# Shaping a nanobody against a LEA-2 domain protein

The target is a late embryogenesis abundant protein from Xanthomonadaceae, with a LEA-2 subgroup domain. The site is a helix and its neighboring strands and loops.

Target sequence: MKHALKLSLAATALALLAACGTGAKRVSPPSAAIQQLTVQANGDWTVDLRLHNFSSVSMRFDSVRLEVSVDEHTAGTLNATPAISIGPTAADVVKVSLKPEGMARIAVADALAGRRSLSYRLQGKVSATPEGASKPREFKVDDRSQLNPAPGLEGVLR

Starting nanobody: QVQLQESGGGLVQPGGSLRLSCAASGRISSIHTMSWFRQAPGKEREFVAVATRGDRFKFYADSVQGRFTVSRDDAKNTVYLQMNSLKPEDTAVYYCAIRLSGHDRDEADYWGQGTQVTVSS

Modelled complex:
Amino acid sequence: MKHALKLSLAATALALLAACGTGAKRVSPPSAAIQQLTVQANGDWTVDLRLHNFSSVSMRFDSVRLEVSVDEHTAGTLNATPAISIGPTAADVVKVSLKPEGMARIAVADALAGRRSLSYRLQGKVSATPEGASKPREFKVDDRSQLNPAPGLEGVLR
Amino acid sequence: QVQLQESGGGLVQPGGSLRLSCAASGRISSIHTMSWFRQAPGKEREFVAVATRGDRFKFYADSVQGRFTVSRDDAKNTVYLQMNSLKPEDTAVYYCAIRLSGHDRDEADYWGQGTQVTVSS
Repeated sequence: MKHALKLSLAATALALLAACGTGAKRVSPPSAAIQQLTVQANGDWTVDLRLHNFSSVSMRFDSVRLEVSVDEHTAGTLNATPAISIGPTAADVVKVSLKPEGMARIAVADALAGRRSLSYRLQGKVSATPEGASKPREFKVDDRSQLNPAPGLEGVLR
Repeated sequence: QVQLQESGGGLVQPGGSLRLSCAASGRISSIHTMSWFRQAPGKEREFVAVATRGDRFKFYADSVQGRFTVSRDDAKNTVYLQMNSLKPEDTAVYYCAIRLSGHDRDEADYWGQGTQVTVSS
């Protein structure tokens, strides 16, 4: 009887530890970055937008609306409805086209011509639905980084 | 000190052509970009075209793509804008702007005074 109680308490404690250590869903804000910016012949941009899911569950990315600035010049808004699922702690890339404003066009041309870094900022919102959820969640994004002219690739910054 | 002088503006009928020039003079280092902007009455200044050194990259606003051509003569520090198939909507003051190497603060380093283009029947 005392041995059965000790085994029962040990089994209960192990079960409680398993429950405490198992699979609590964590939904965390995603991040966004420019993996690559390609300047087309007409001066428009193709932006390879990297979305990173930091959650412990798969997230379906429903919409992206991000203002882009380069060298402090507003370029415009990246709008996309990616409709892709990104696994836990994973990232994926969405291609988005942008017709940038004139001063942003000059800033990119200057960076390419001068072989210099181009600073950027992404500000806005990302909507994503956690796996198993019925409603999307909205997340604010505000990320800054730099791009460099890619050696050997004309009109490309990464 | 850098000075920019635009020329070649004027009055032209719809469908006509004009060629604008902008010469940069003064203490000039390497010119990274030479650009054209325009401003119609009551509107904000808008981008028209840009050429990088050696004409390696050229970019145009959608409204002028296929009708306007930008080019540079780097030996003369001069940029040109060939404007074909002109429309009344192209009526504006056209400004030249340049960016020199080593500048990191301004939207454009130096601006010209502008030249008027009027497209009217």

Residues are numbered sequentially along each chain, without an antibody numbering scheme. All structures and outcomes here are computed rather than measured.

Initially, the binder's Thr33, Phe37, Phe47, Val50 and Thr52 lie against the target helix, between Gly102 and Ala113. Edits always concern the binder, and each design is compared with the working design, the best so far.

## Design 1

Problem: What follows from glutamate in place of Thr52 and serine in place of Arg99?

Solution: Predicted binding is greatly reduced, and no reliable complex emerges. CDR2's Thr52 normally meets the target's Ala109 and Ala113, a nonpolar patch that may suit a charge poorly. Shortening CDR3's Arg99 may also forfeit its contact with target Asp110.

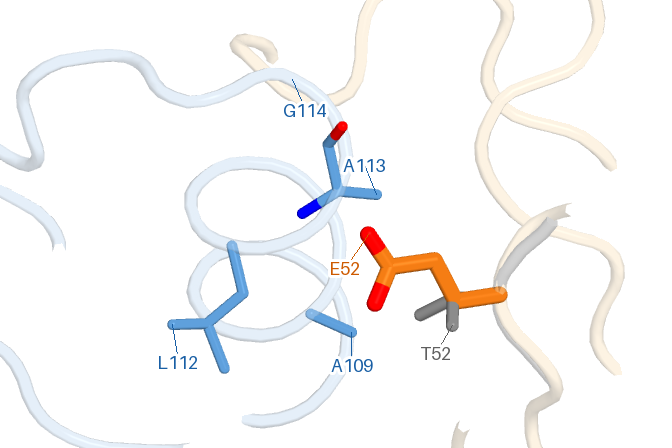
Glutamate in place of Thr52 near Ala109 and Ala113, with the old side chain gray, the new orange and target residues blue. Dashes in these pictures mark polar contacts in a single prediction; the text counts only contacts that most of the models share.

## Design 2

Problem: What about aspartate in place of Ser30 and tyrosine in place of Phe57?

Solution: Predicted binding is improved, and both edits enter the working design. In CDR2, tyrosine keeps phenylalanine's packing against the target's Leu112 and Glu154, adding hydrogen bonds to Glu154 and the Gly155 backbone. Its hydroxyl is the likelier cause, since position 30 in CDR1 makes no lasting contact either way.

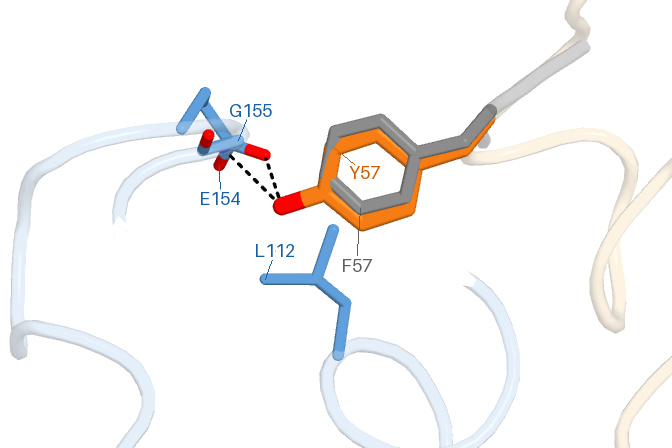
Tyrosine in place of Phe57, beside Leu112, Glu154 and Gly155.

## Design 3

Problem: How does arginine in place of Tyr57 fare with lysine in place of Arg105?

Solution: The design ranks far lower, with no dependable binding position. Arginine could complement target Glu154, but lacks the ring that rests on Leu112. Lysine may also disturb the contact between CDR3's Arg105 and target Asp71.

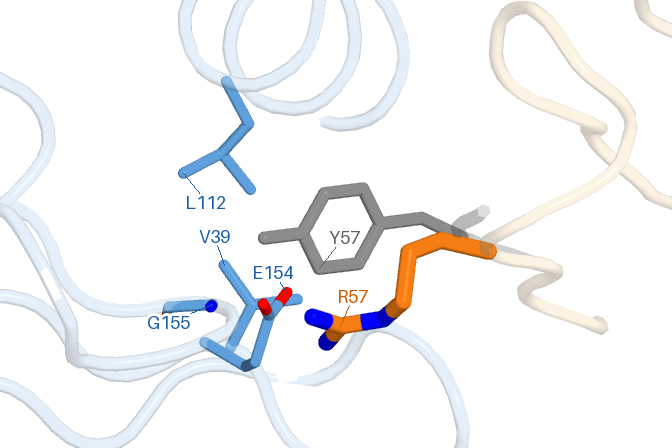
Arginine in place of Tyr57, near Leu112, Glu154 and Gly155.

## Design 4

Problem: What comes of lysine in place of Thr33 and isoleucine in place of Arg56?

Solution: The pair is predicted to be highly damaging, leaving the complex uncertain. CDR1's Thr33 sits against the target's Ala109 and Asp110, where lysine may be too long. Isoleucine cannot maintain the salt bridge from CDR2's Arg56 to target Glu154.

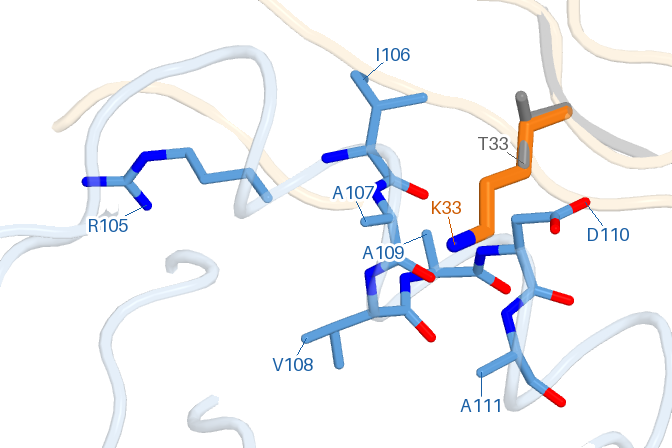
Lysine in place of Thr33, near Ile106, Ala109 and Asp110.

## Design 5

Problem: And asparagine in place of Thr33, with glycine in place of Tyr57?

Solution: Predicted affinity is much lower, and the binder cannot be placed reliably. Glycine removes both the ring and the hydroxyl that engage the target. Asparagine lacks threonine's methyl group and may fit less well against target Ala109.

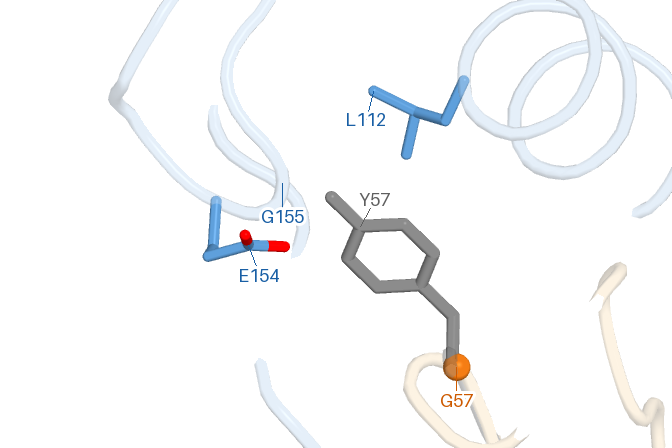
Glycine in place of Tyr57, near Leu112, Glu154 and Gly155.

## Design 6

Problem: What happens with phenylalanine in place of Tyr57 and glutamate in place of Asp109?

Solution: Predicted binding is reduced. Phenylalanine still touches target Glu154 but loses the hydrogen bonds and the contacts with Leu112 and Gly155. In CDR3, glutamate rests on target Met103, which aspartate only grazes. Together with Design 2, this suggests that the hydroxyl matters.

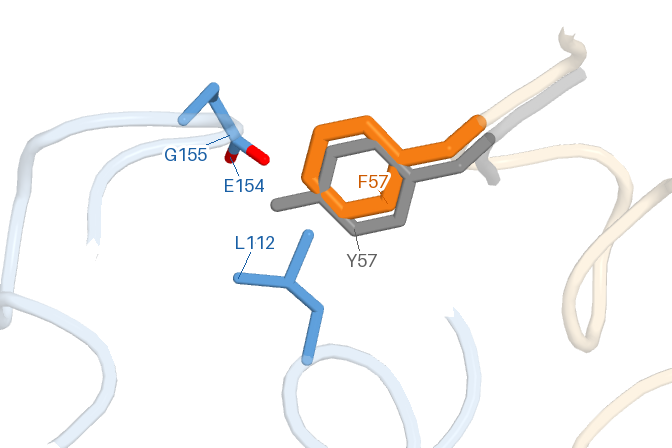
Phenylalanine in place of Tyr57, beside Leu112, Glu154 and Gly155.

## Design 7

Problem: What is the effect of threonine in place of Ser35 and tyrosine in place of Arg56?

Solution: The combination is predicted to be strongly deleterious and yields no trustworthy complex. CDR1's Ser35 touches target Ile106, where an extra methyl group might crowd the fit. Tyrosine lacks the charge that pairs Arg56 with target Glu154.

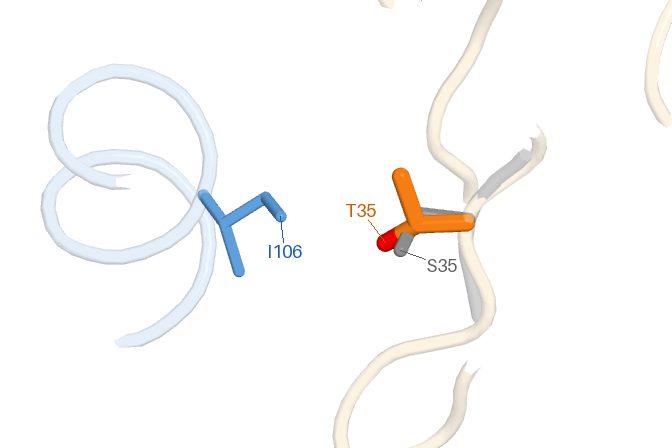
Threonine in place of Ser35, beside Ile106.

## Design 8

Problem: How about valine in place of Thr52 and methionine in place of Phe59?

Solution: This design ranks far lower, its docking unresolved. Valine matches threonine's shape but lacks its hydroxyl. CDR2's Phe59 covers the target's Val39, Gly43 and Ala109, and flexible methionine may be a poor substitute for its flat ring.

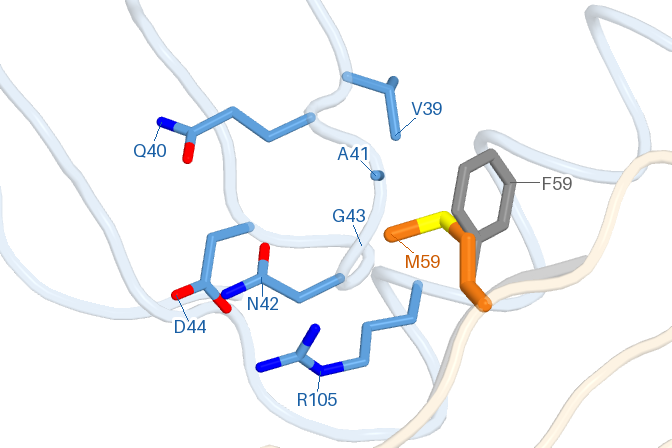
Methionine in place of Phe59, near Val39, Gly43 and Arg105.

## Design 9

Problem: What do serine in place of Glu107 and lysine in place of Ala108 bring?

Solution: Predicted affinity is higher, and the working design takes both CDR3 edits. Neither original residue holds a steady contact, nor does the lysine, while serine just brushes the target's Asp110 and Arg116. Less negative charge near Asp110 might help, but the contacts do not explain the gain.

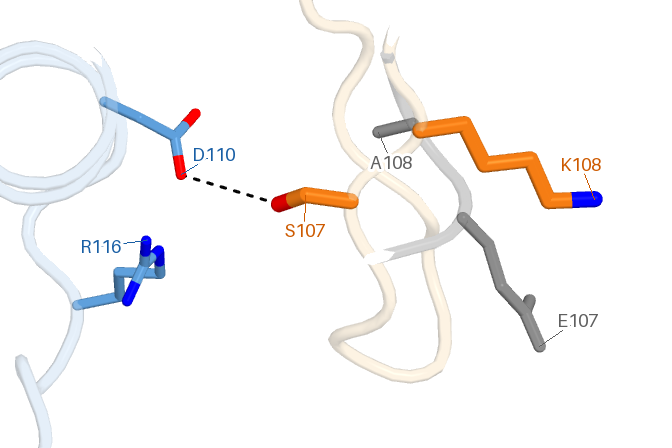
Serine in place of Glu107 and lysine in place of Ala108, with Asp110 and Arg116.

## Design 10

Problem: What results from arginine in place of Ser35 and tyrosine in place of Phe59?

Solution: Predicted binding is sharply reduced, without a credible arrangement of the partners. Ser35 now only skims target Ile106, but arginine brings considerable bulk and charge toward that hydrophobic residue. Tyrosine adds a polar group near target Val39. Either could be responsible.

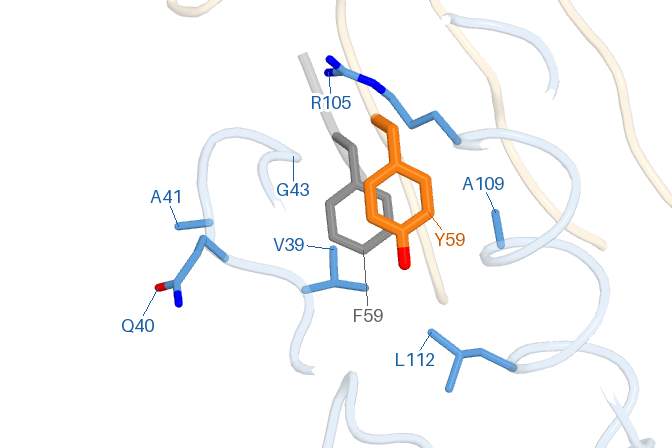
Tyrosine in place of Phe59, near Val39, Gly43 and Ala109.

## Design 11

Problem: How do alanine in place of Val50 and arginine in place of Ser107 perform?

Solution: They are predicted to be very damaging. CDR2's Val50 packs against the target's Ile106 and Ala109, whereas alanine scarcely reaches Ile106. Arginine forms a salt bridge with target Asp71 but approaches the similarly charged Arg116.

The binder's Thr33 trades Ala109 and Asp110 for Ile106, and its His32 loses a hydrogen bond to Asp110. New packing by the binder's Ser35 and Asp109 apparently cannot compensate.

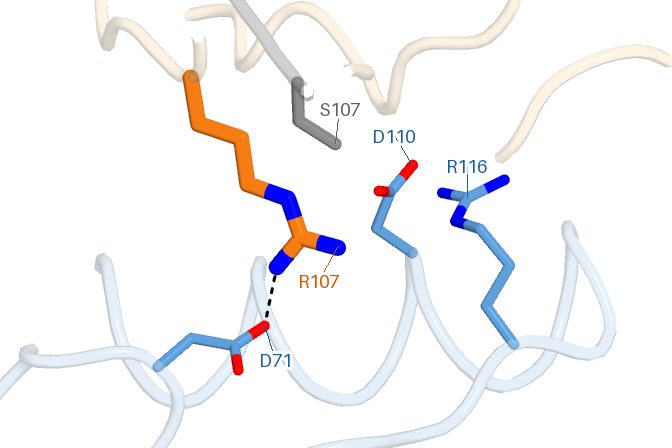
Arginine in place of Ser107, near Asp71, Asp110 and Arg116.

## Design 12

Problem: What of methionine in place of Thr52 and isoleucine in place of Arg99?

Solution: Predicted affinity is far lower, and the binding position is in doubt. Methionine may be too large for the space against the target's Ala109 and Ala113. Isoleucine removes a positive charge near target Arg116, but also the complement to Asp110.

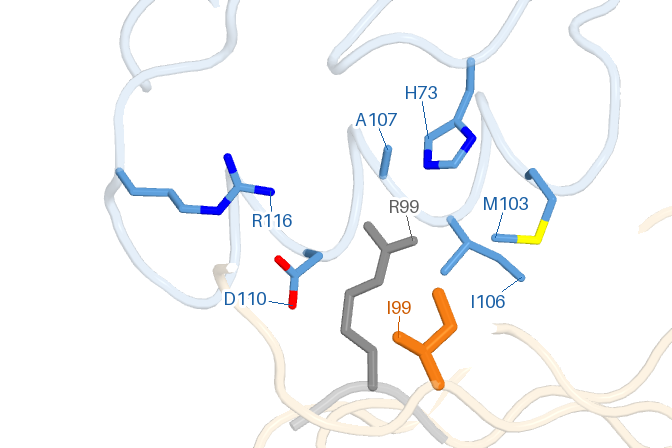
Isoleucine in place of Arg99, near Ile106, Asp110 and Arg116.

## Design 13

Problem: What changes with tyrosine in place of both Arg53 and Phe59?

Solution: The design ranks much lower. CDR2's position 53 loses its hydrogen bond to the backbone of target Ala113. Tyr59 keeps phenylalanine's contacts and adds target Ala41, while the binder's Thr33 gains Ile106. However, Val50 leaves target Ala109 and Tyr57 loses its bond to Gly155, suggesting a shifted fit.

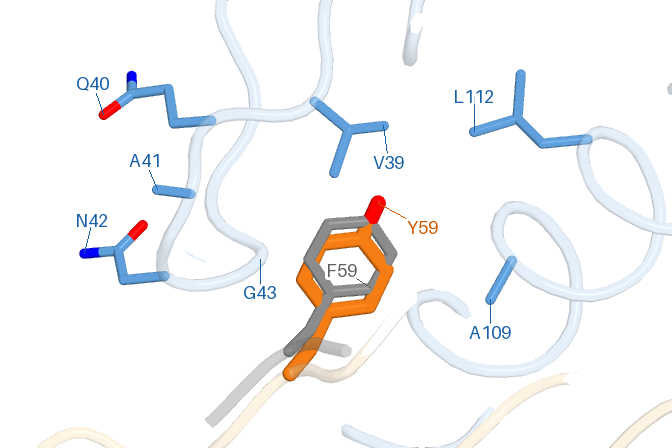
Tyrosine in place of Phe59, near Val39, Ala41, Gly43 and Ala109.

## Design 14

Problem: What follows from serine in place of both Arg53 and Asp104?

Solution: The pair is predicted to be beneficial and joins the working design. The hydrogen bond to target Ala113 disappears again, so it seems dispensable and is unlikely to explain Design 13 alone. Neither serine, nor the original Asp104 in CDR3, steadily touches the target, leaving the gain unexplained.

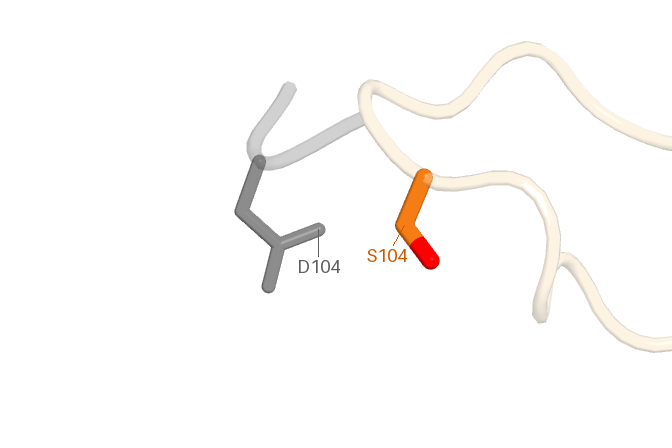
Serine in place of Asp104, with no target residue close enough to draw.

## Design 15

Problem: How does phenylalanine in place of Tyr57 combine with leucine in place of Phe59?

Solution: Predicted binding is greatly reduced, and no convincing complex forms. Phenylalanine cannot hydrogen-bond to the target's Glu154 and Gly155. The drop exceeds that in Design 6, so losing the flat ring against the target's Val39 and Gly43 may add to the cost.

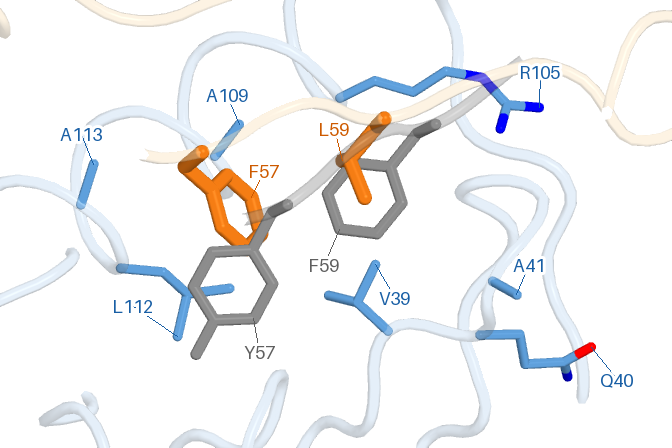
Phenylalanine in place of Tyr57 and leucine in place of Phe59, near Val39, Ala109 and Leu112.

## Design 16

Problem: What happens with asparagine in place of Arg56 and tyrosine in place of Phe59?

Solution: These edits are predicted to be strongly deleterious, with the docking uncertain. Neutral asparagine cannot form a salt bridge to target Glu154, and tyrosine again adds polarity near Val39. Every design altering either position ranks far lower, though always with another edit present.

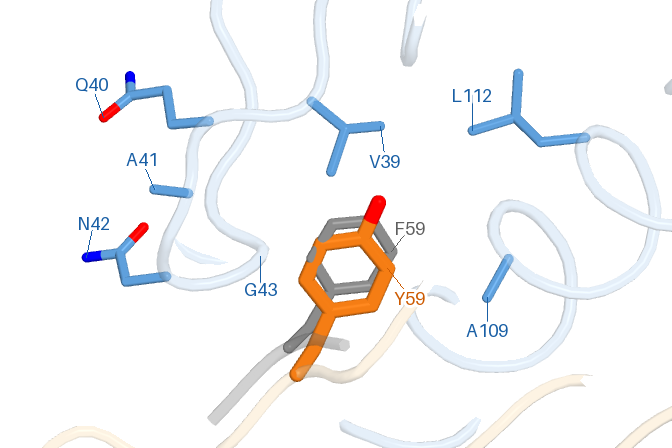
Tyrosine in place of Phe59, near Val39, Ala41 and Gly43.

## What the target wants

Design 14 is the overall best, carrying Asp30, Ser53, Tyr57, Ser104, Ser107 and Lys108. It ranks far higher than the start, and its predicted interface is moderately confident.

Final nanobody: QVQLQESGGGLVQPGGSLRLSCAASGRISDIHTMSWFRQAPGKEREFVAVATSGDRYKFYADSVQGRFTVSRDDAKNTVYLQMNSLKPEDTAVYYCAIRLSGHSRDSKDYWGQGTQVTVSS

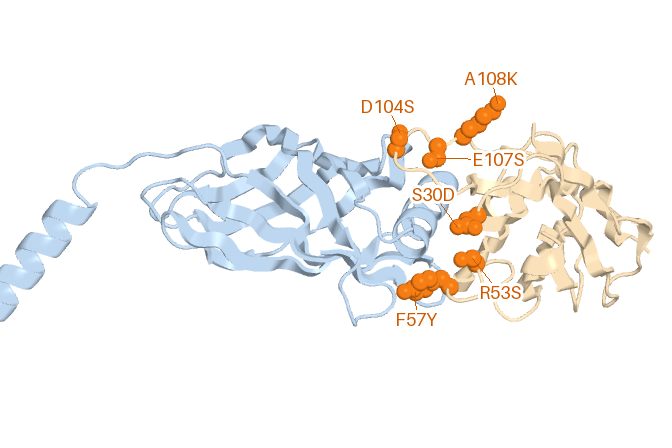
The final complex, with the target pale blue, the binder pale orange and side chains that differ from the start as orange spheres.

The predictions favor hydrophobic cover for the target helix around Ile106 and Ala109, supplied by the binder's Val50 and framework residues Phe37 and Phe47. Compact threonines suit binder positions 33 and 52, and serine suits 35. Position 59 appears to prefer phenylalanine against the target's Val39 and Gly43.

Among polar contacts, the best supported are those of binder Tyr57, whose hydroxyl reaches the target's Glu154 and Gly155. The favored design also pairs binder Arg56 with Glu154, His32 and Arg99 with Asp110, Asp62 with Lys99, and Arg105 with Asp71 and Ser119.

Because edits come in pairs, individual preferences remain inferences. The predictions argue against adding bulk or charge against the helix's nonpolar face, shrinking Val50, replacing either CDR2 aromatic residue, or removing the charge at binder position 56 or 99.